The target is a bacterial DUF4145 domain-containing protein, possibly just one domain of it.

Target sequence: IEKPNEDLNEEIKSIYLEAAKIVTDSPKGATALLRLALQKLMIQIGKNGKDINKDIGELVKEGLSPKVQQSLDLLRVVGNHAVHPGQIDFDDDENIALNLFKILNYIAEELITKPKEINSLYESIIPEETKKHIKERDKK

Starting binder: SVEELRAIVRRFKQIVRDAEAEYREALEDVEEAEEEGDEEELAEAESAVANLRQNLAIYRDGLQDFEERLARQ

Co-folded model of the target and the binder:
């Protein structure tokens, strides 16, 4: 299991690592913790967190990529019996939980890490005069 | 170990209690929106109730799984 994305806040990292410790013993428990981590991630990026579906909708309006939107929706609906009605599948539960670690890190990479890296490059490379011209171009 | 399993069960019980409190608060928001007659506020409050109910069900499933594991020790 990969390490949690370093840009996740400490609360989310703690939840992630706890889920990693238990995932083999309780895939459902790990899934529950990772769902909680998603709620906290929405809060970290400035969303409400109480209605993740609404939070995703706001991100889509802000230009969220379809793959990130699909990843968020997958994490949001996991644990719902609609995926495999009437079927008990312990191997699927563990595989689902293991993939949620990757999905959470992917979401953090796309929503926090990459924008942070681009902003850092922009601030270090783009001259102040050029920044002023860009701001004038993009007004309104 | 049994001690680790007990600690995990305690943590899940707290997660469920916190989710239940959030759910109760969301139900109160629905009642307030109904009394005020604010249709937009009511729709938002009902959406939050639906999401929190789903979260609560997921957290309860996780708790139940760990409680069953503890019972087999």
């Amino acid at each position: 299991i990969e390490k949690p994305n370093e840009d996740l806040n400490e609360e989310i990292k703690s939840i992630y690592l706890e889920a990693a410790k238990i995932v083999t013993d309780s895939p459902k428990g790990a899934t529950a913790l990772l769902r909680l981590a998603l709620q906290k991630l929405m809060i970290q990026i400035g969303k409400n967190g109480k209605d993740i579906n609404k939070d995703i909708g706001e991100l889509v309006k802000e230009g969220l990529s379809p793959k990130v939107q699909q990843s968020l929706d997958l994490l949001r609906v996991v644990g719902n019996h609609a995926v495999h009605p009437g079927q008990i599948d312990f191997d699927d539960d563990e595989n689902i939980a293991l993939n949620l670690f990757k999905i959470l890190n992917y979401i953090a990479e796309e929503l926090i890490t990459k924008p942070k890296e681009i902003n850092s490059l922009y601030e270090s490379i783009i001259p102040e005069e050029t920044k002023k011209h860009i701001k004038e171009r993009d007004k309104k | 170990s049994v001690e680790e399993l007990r600690a995990i069960v305690r943590r899940f019980k707290q997660i469920v209690r916190d989710a239940e409190a959030e759910y109760r608060e969301a139900l109160e928001d629905v009642e307030e929106a109904e009394e005020e007659g604010d249709e937009e506020e009511l729709a938002e409050a009902e959406s939050a109730v639906a999401n929190l109910r789903q979260n609560l069900a997921i957290y309860r499933d996780g708790l139940q799984d760990f409680e069953e594991r503890l019972a087999r020790q």

All structures and outcomes here are computed predictions, untested by experiment.

## Mutant 1

Q: Does the binder gain or lose predicted affinity with I to F at position 15, E to A at 22 and E to Y at 25?

A: It loses affinity. In the first helix, I15 originally rests against target L36, while E22 and E25 graze target Q39 and K50. The mutant cannot be placed reliably, so its contacts are unknown. The start remains the working design.

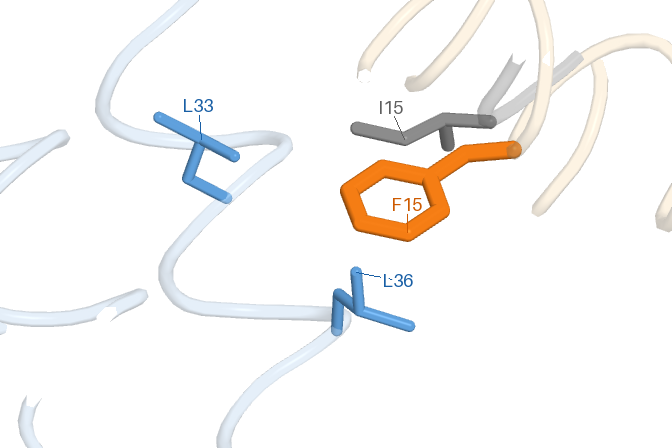
I to F at position 15 near target L33 and L36, with the old side chain gray, the new orange and target residues blue. Throughout, dashed lines are the polar contacts of just the one model drawn; the description keeps to bonds found in a majority of the models.

## Mutant 2

Q: After R to K at position 69, how well does the binder bind?

A: Probably far better, and this becomes the working design. In the second helix, R69 hydrogen-bonds to the backbone of target D25, whereas K69 only brushes target D25 and S26. Elsewhere, binder F12 reaches target I22 and binder E22 hydrogen-bonds to target Q39, so the shorter side chain may let the binder settle differently.

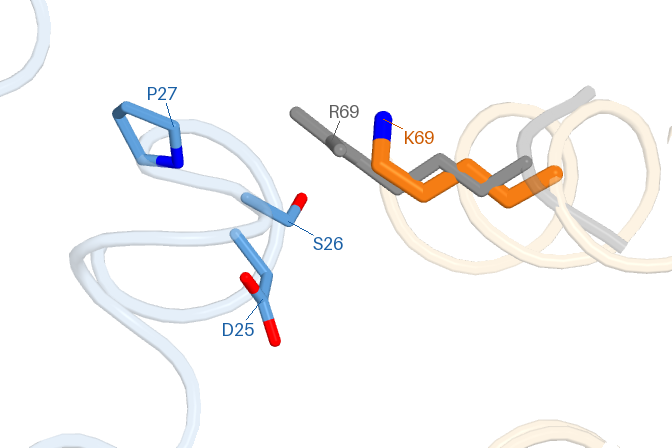
R to K at position 69, with target D25, S26 and P27.

## Mutant 3

Q: What is the expected outcome of A to G at position 48?

A: Probably diminished binding, so it is dropped. Both residues only skim target K50 and D51, leaving the loss unexplained by contacts. Glycine may loosen the second helix here.

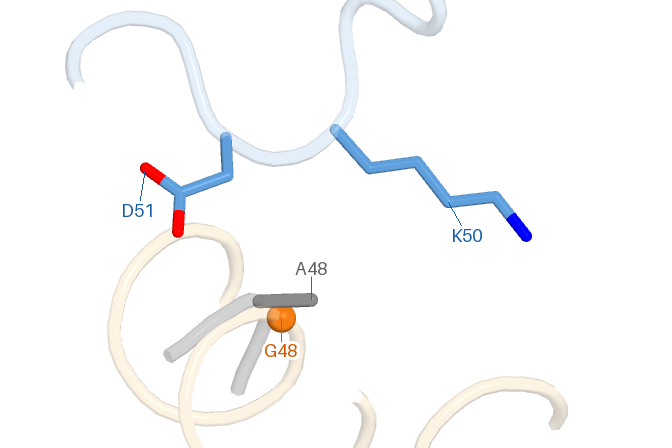
A to G at position 48, with target K50 and D51.

## Mutant 4

Q: Does predicted affinity rise or fall with E to D at position 22, Y to E at 59 and D to T at 65?

A: It falls sharply, and the mutant is discarded. Beforehand, binder E22 and D65 hydrogen-bond to target Q39 and S26, and binder Y59 covers target A32 and L36. No dependable pose emerges afterward. A charge on that nonpolar patch could be costly, though no substitution is tested alone.

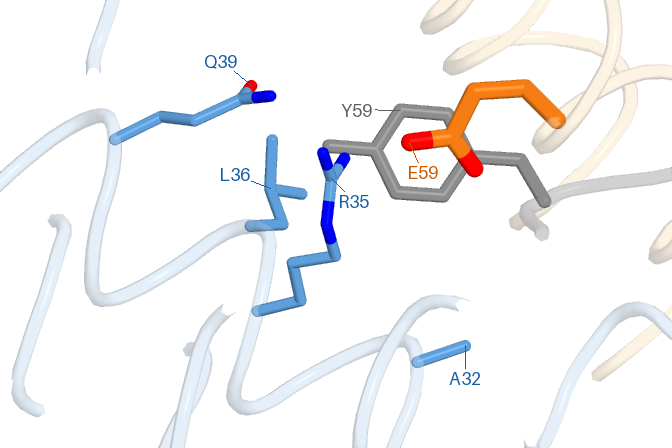
Y to E at position 59, with target A32, R35, L36 and Q39.

## Mutant 5

Q: How well does the binder bind after E to L at position 44, I to V at 58 and F to H at 66?

A: Probably about as well, and the working design stays. Along the second helix, L44 trades a salt bridge with target K54 for packing against it. V58 keeps target A32 but exchanges G79 and N80 for R35, and H66 loosens contact with target I22 and S26. Together, these changes seem tolerated.

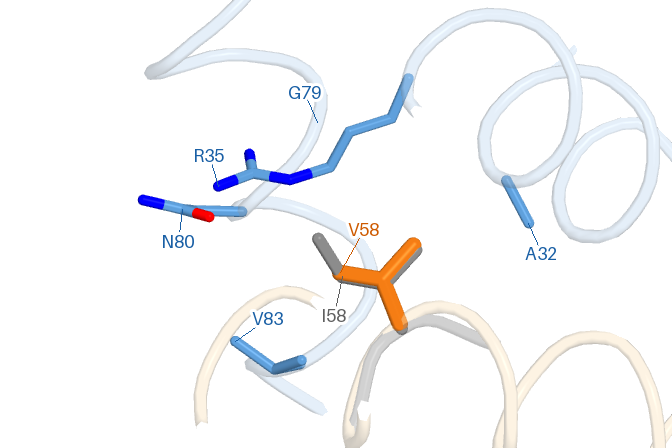
I to V at position 58, with target A32, R35, G79, N80 and V83.

## Mutant 6

Q: What is expected from E to D at position 25, L to F at 52 and I to F at 58?

A: Probably greatly diminished binding, so none is kept. Shortening binder E25 breaks its salt bridge to target K50. Binder F52 still meets that lysine, and F58 adds target H81 to A32, G79 and N80. The missing charge pair or crowding by the rings may be responsible.

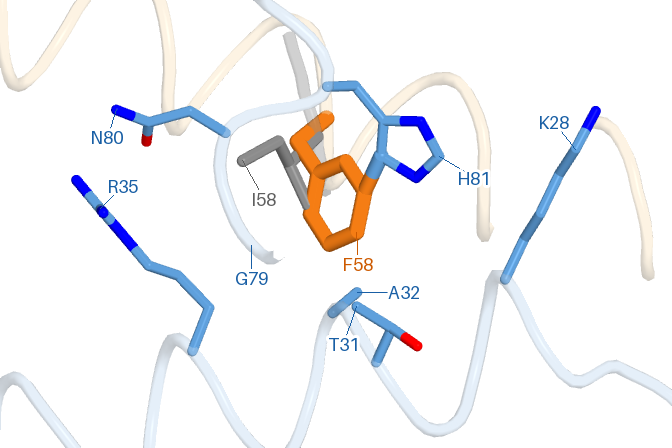
I to F at position 58, with target residues including A32, G79, N80 and H81.

## Mutant 7

Q: Does Q to E at position 54 gain or lose predicted affinity?

A: Neither; affinity is conserved, and Q54 stays. Both residues hydrogen-bond to target N80 from the second helix, and glutamate adds a salt bridge to target R35. The cost of pulling water off the charges may cancel that gain.

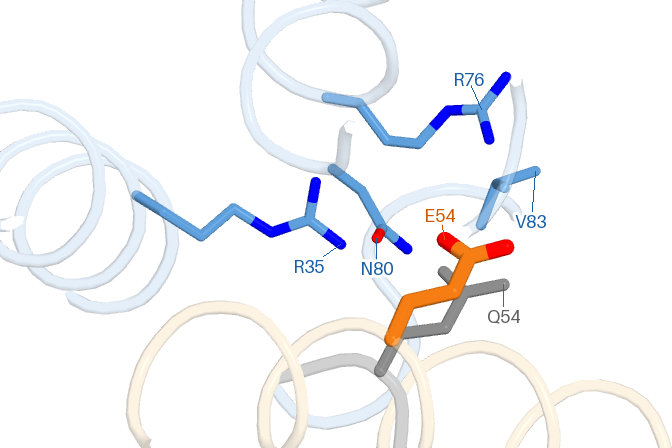
Q to E at position 54, with target R35, R76, N80 and V83.

## Mutant 8

Q: After I to T at position 15, how well does the binder bind?

A: Probably about as well, so I15 stays. Threonine, smaller but similarly branched, still lies against target L36. Elsewhere, binder E4 gains a salt bridge to target K21 while hydrogen bonds to target Q39 and D51 disappear, perhaps an even trade.

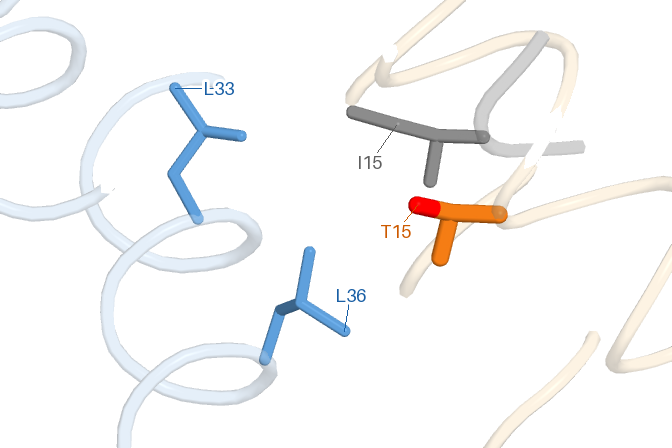
I to T at position 15, with target L33 and L36.

## Mutant 9

Q: What is the expected outcome of I to L at position 8, R to Q at 11 and F to W at 12?

A: Probably much weaker binding, and these first-helix substitutions are dropped. Neutral Q11 loses arginine's salt bridge to target E18, which binder L8 now touches instead of target I22. W12 keeps phenylalanine's contacts with target I22, G29 and L33. The lost charge is a plausible cause, as is the larger ring.

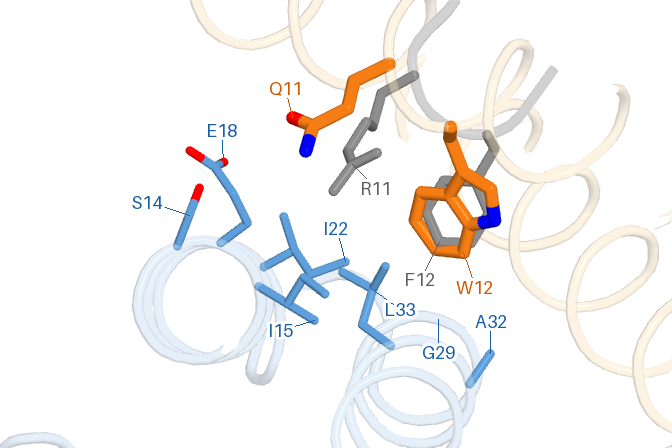
F to W at position 12 and R to Q at 11, with target residues including E18, I22, G29 and L33.

## Mutant 10

Q: Is predicted affinity gained or lost with R to E at position 11, Y to F at 59 and D to I at 65?

A: Much is lost, and the mutant, which has no reliable pose, is set aside. Binder E11 could repel target E18, arginine's former partner. Binder I65 cannot replace the hydrogen bond to target S26, while F59 retains the ring that covered target A32 and L36. Their separate effects are unknown.

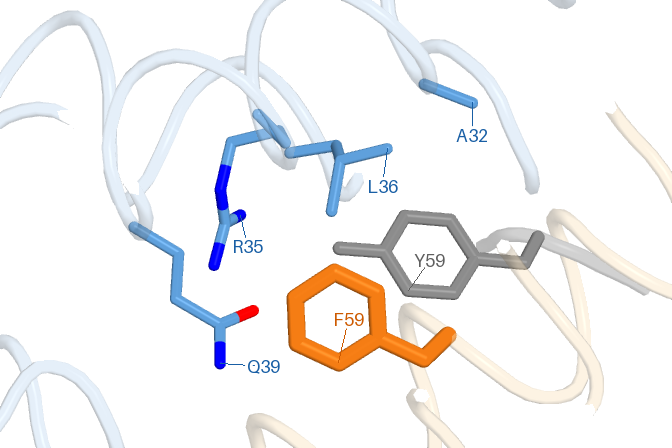
Y to F at position 59, with target A32, R35, L36 and Q39.

## Mutant 11

Q: How well does the binder bind after E to Y at position 22, E to L at 25 and N to K at 51?

A: Probably far less well, so the working design stands. The original residues bond to target Q39, the K50 side chain and the K50 backbone, respectively. The mutant's placement is uncertain, but removing two acids and adding lysine near target K50 may create repulsion.

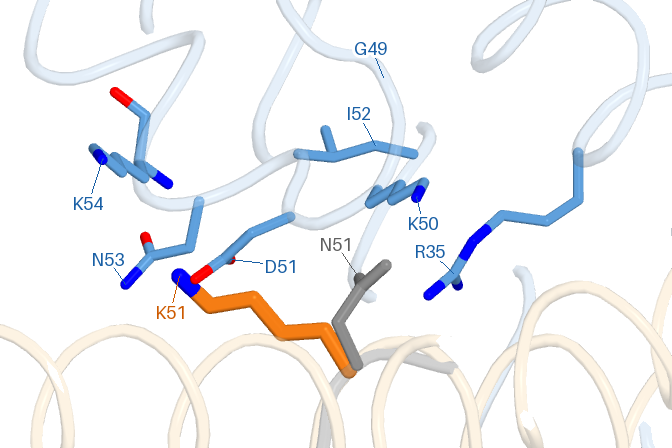
N to K at position 51, overlaid on the earlier design's pose, with target R35 and G49 through K54.

## Mutant 12

Q: What is expected from S to V at position 47, D to I at 61 and D to N at 65?

A: Probably severely diminished binding, and none is retained. Binder S47 and D65 hydrogen-bond to target D51 and S26 beforehand, while D61 has no lasting partner. No trustworthy pose results. Every mutant replacing D65 fares badly, suggesting it matters, though each carries other substitutions.

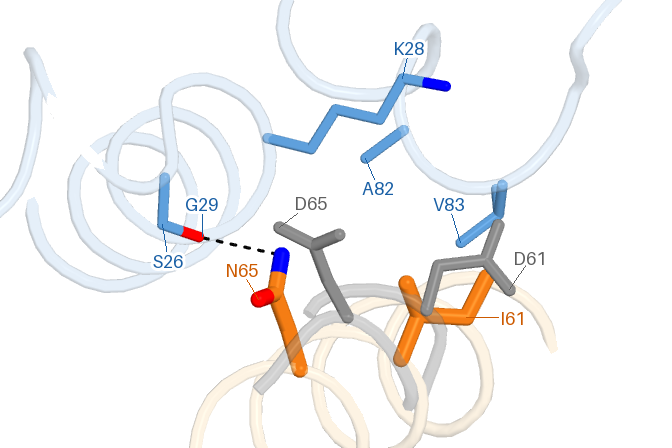
D to I at position 61 and D to N at 65, with target S26, K28, G29, A82 and V83.

## Mutant 13

Q: Does predicted affinity rise or fall with I to A at position 8, A to V at 48 and F to V at 66?

A: It rises, and all three enter the working design. Binder A8 sits more snugly on target I22, V48 presses on target K50, and V66 eases off target I22 and S26. Binder residues 1, 4 and 5 now reach target K21 and D25, although E22 and E25 lose their bonds to the target. Smaller side chains may let the first helix approach more closely.

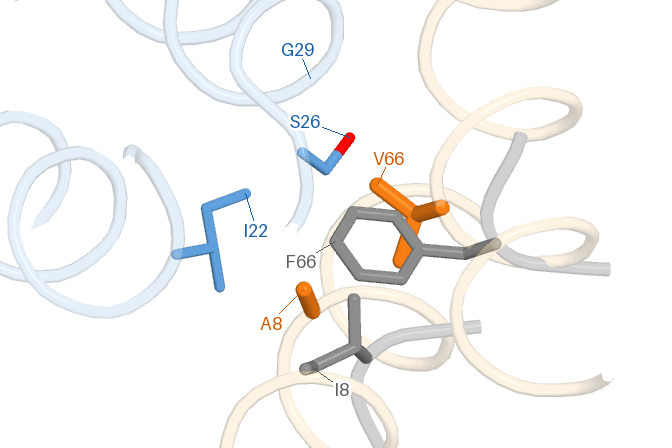
F to V at position 66 and I to A at 8, with target I22, S26 and G29.

## Mutant 14

Q: After Q to S at position 54, N to D at 55 and V to E at 66, how well does the binder bind?

A: Probably far less well, so all are dropped. Binder S54 loses a faint contact with target N80, D55 turns a hydrogen bond with target R35 into a salt bridge, and E66 hydrogen-bonds to target S26. However, binder residues 1, 4 and 5 release target K21 and D25, which may outweigh the new bonds.

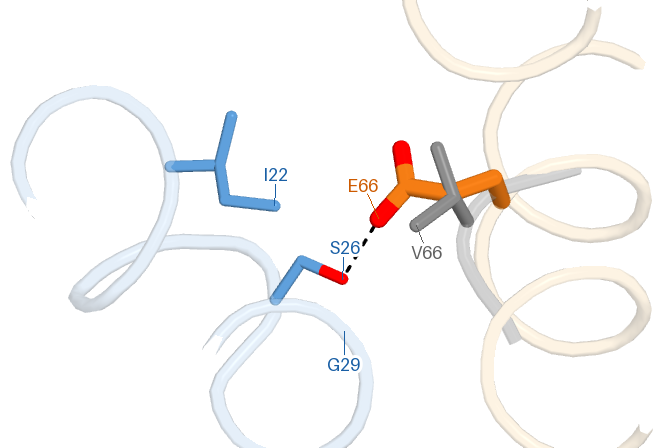
V to E at position 66, with target I22, S26 and G29.

## Mutant 15

Q: What is the expected outcome of Q to E at position 54 in the present working design?

A: Probably unchanged binding, and Q54 again stays. Glutamine only grazes target R35 and N80 here. Glutamate hydrogen-bonds to target N80, but binder I58 loses contact with that residue, possibly offsetting the gain.

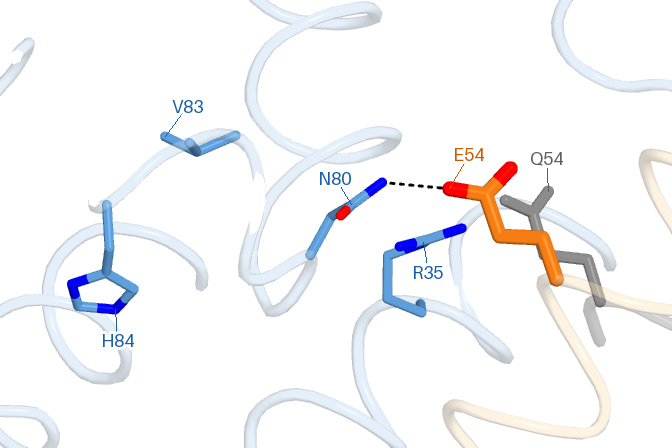
Q to E at position 54, with target R35, N80, V83 and H84.

## Mutant 16

Q: Is predicted affinity gained or lost with S to N at position 1, E to N at 4 and D to G at 61?

A: It is gained, giving a new working design. At the binder's tip, N1 preserves the backbone hydrogen bond to target D25, and N4 still leans on target K21. G61 now skims target V83 and P85. Binder K69 forms a salt bridge with target D89, though binder D65 also nears that acid. Removing D61's bulk and charge may allow this approach, but its share is not isolated.

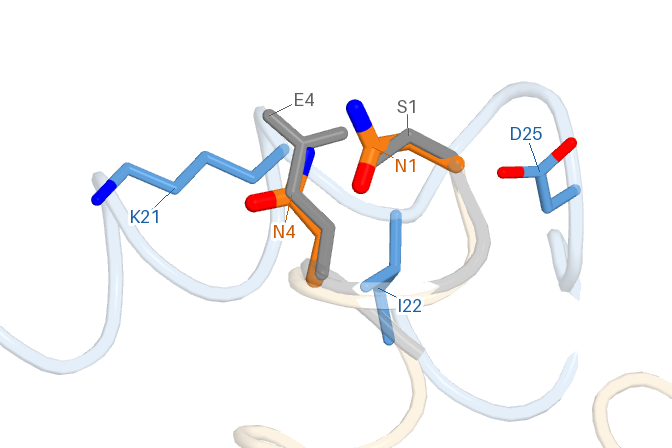
E to N at position 4 and S to N at 1, with target K21, I22 and D25.

## Mutant 17

Q: How well does the binder bind after F to A at position 12, L to V at 52 and E to I at 68?

A: Probably less well, so none is kept. Binder A12 cannot reach target G29, A32 and L33 as phenylalanine does, and V52 loosens contact with target K50. Position 68 makes no lasting contact either way. Lost nonpolar packing is the likely cost.

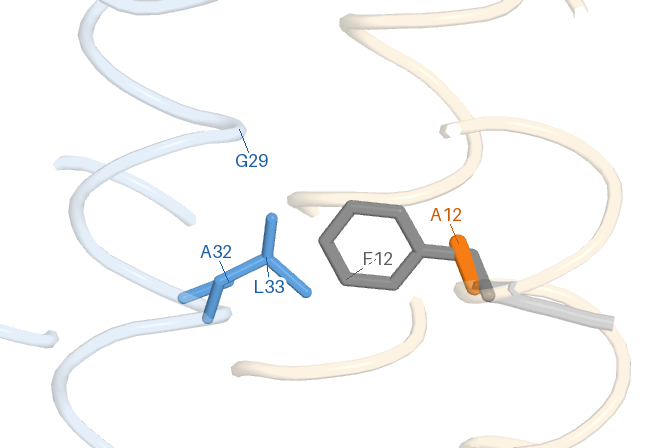
F to A at position 12, with target G29, A32 and L33.

## Mutant 18

Q: What is expected from L to F at position 5?

A: Probably diminished binding, and L5 stays. Phenylalanine adds target S26 to leucine's contacts with I22 and D25, but binder N1 and E44 lose their bonds to target D25 and K54. The ring may nudge the first helix out of place.

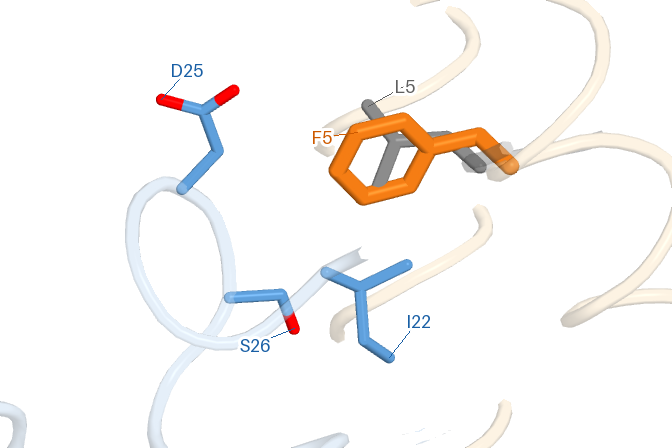
L to F at position 5, with target I22, D25 and S26.

## Mutant 19

Q: Does predicted affinity rise or fall with N to Y at position 1, F to I at 12 and Q to L at 64?

A: It falls steeply, and the mutant is discarded. Binder Y1 loses the backbone hydrogen bond to target D25, I12 keeps target G29 and L33 but misses A32, and L64 loses a slight touch on target P85. A poorer fit along the first helix may explain the drop.

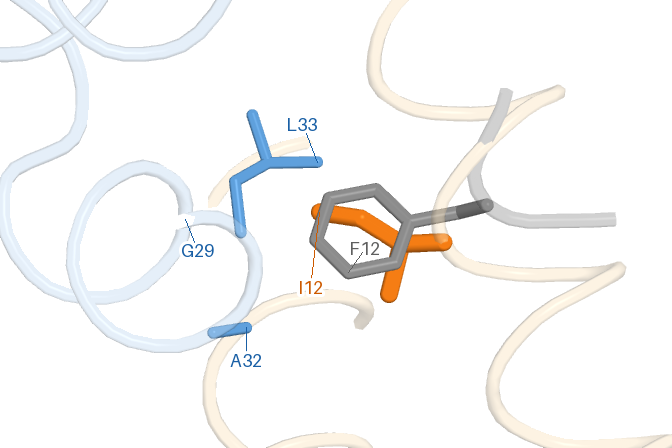
F to I at position 12, with target G29, A32 and L33.

## What the target favors

Mutant 16 is the best design overall, predicted to bind far better than the start.

Final binder: NVENLRAAVRRFKQIVRDAEAEYREALEDVEEAEEEGDEEELAEAESVVANLRQNLAIYRGGLQDVEEKLARQ

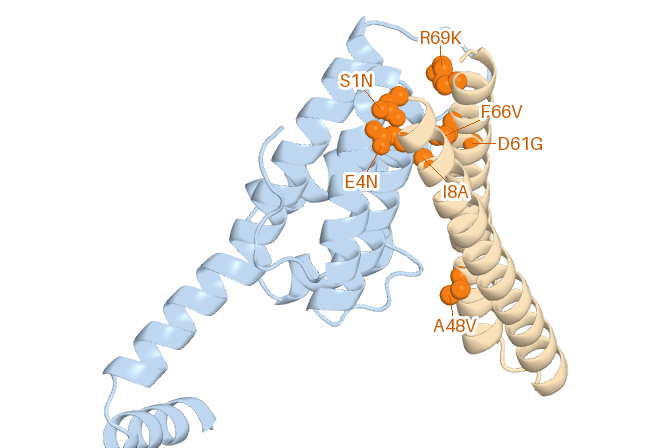
The final complex, with the target pale blue, the binder pale orange and side chains changed from the start as orange spheres.

The predictions favor a nonpolar center, with binder F12 over target G29, A32 and L33, I15 and Y59 against target L36, and I58 against target A32, R35 and N80. Threonine is tolerated at 15. Near target I22, they favor leucine at 5 and, as part of a combined change, small side chains at 8 and 66.

Around that center, they favor polar partners: binder R11 for target E18, N51 for D51, N55 for R35, D65 for S26 and K69 for D89. Lysine in place of arginine at 69 is the only single substitution with a large predicted gain.

The predictions argue against glycine at binder position 48 and phenylalanine at 5. Less certainly, since the evidence comes from combined substitutions, they disfavor replacing R11, F12, Y59 or D65. Extra bonds alone, as with glutamate at 54, need not improve predicted binding.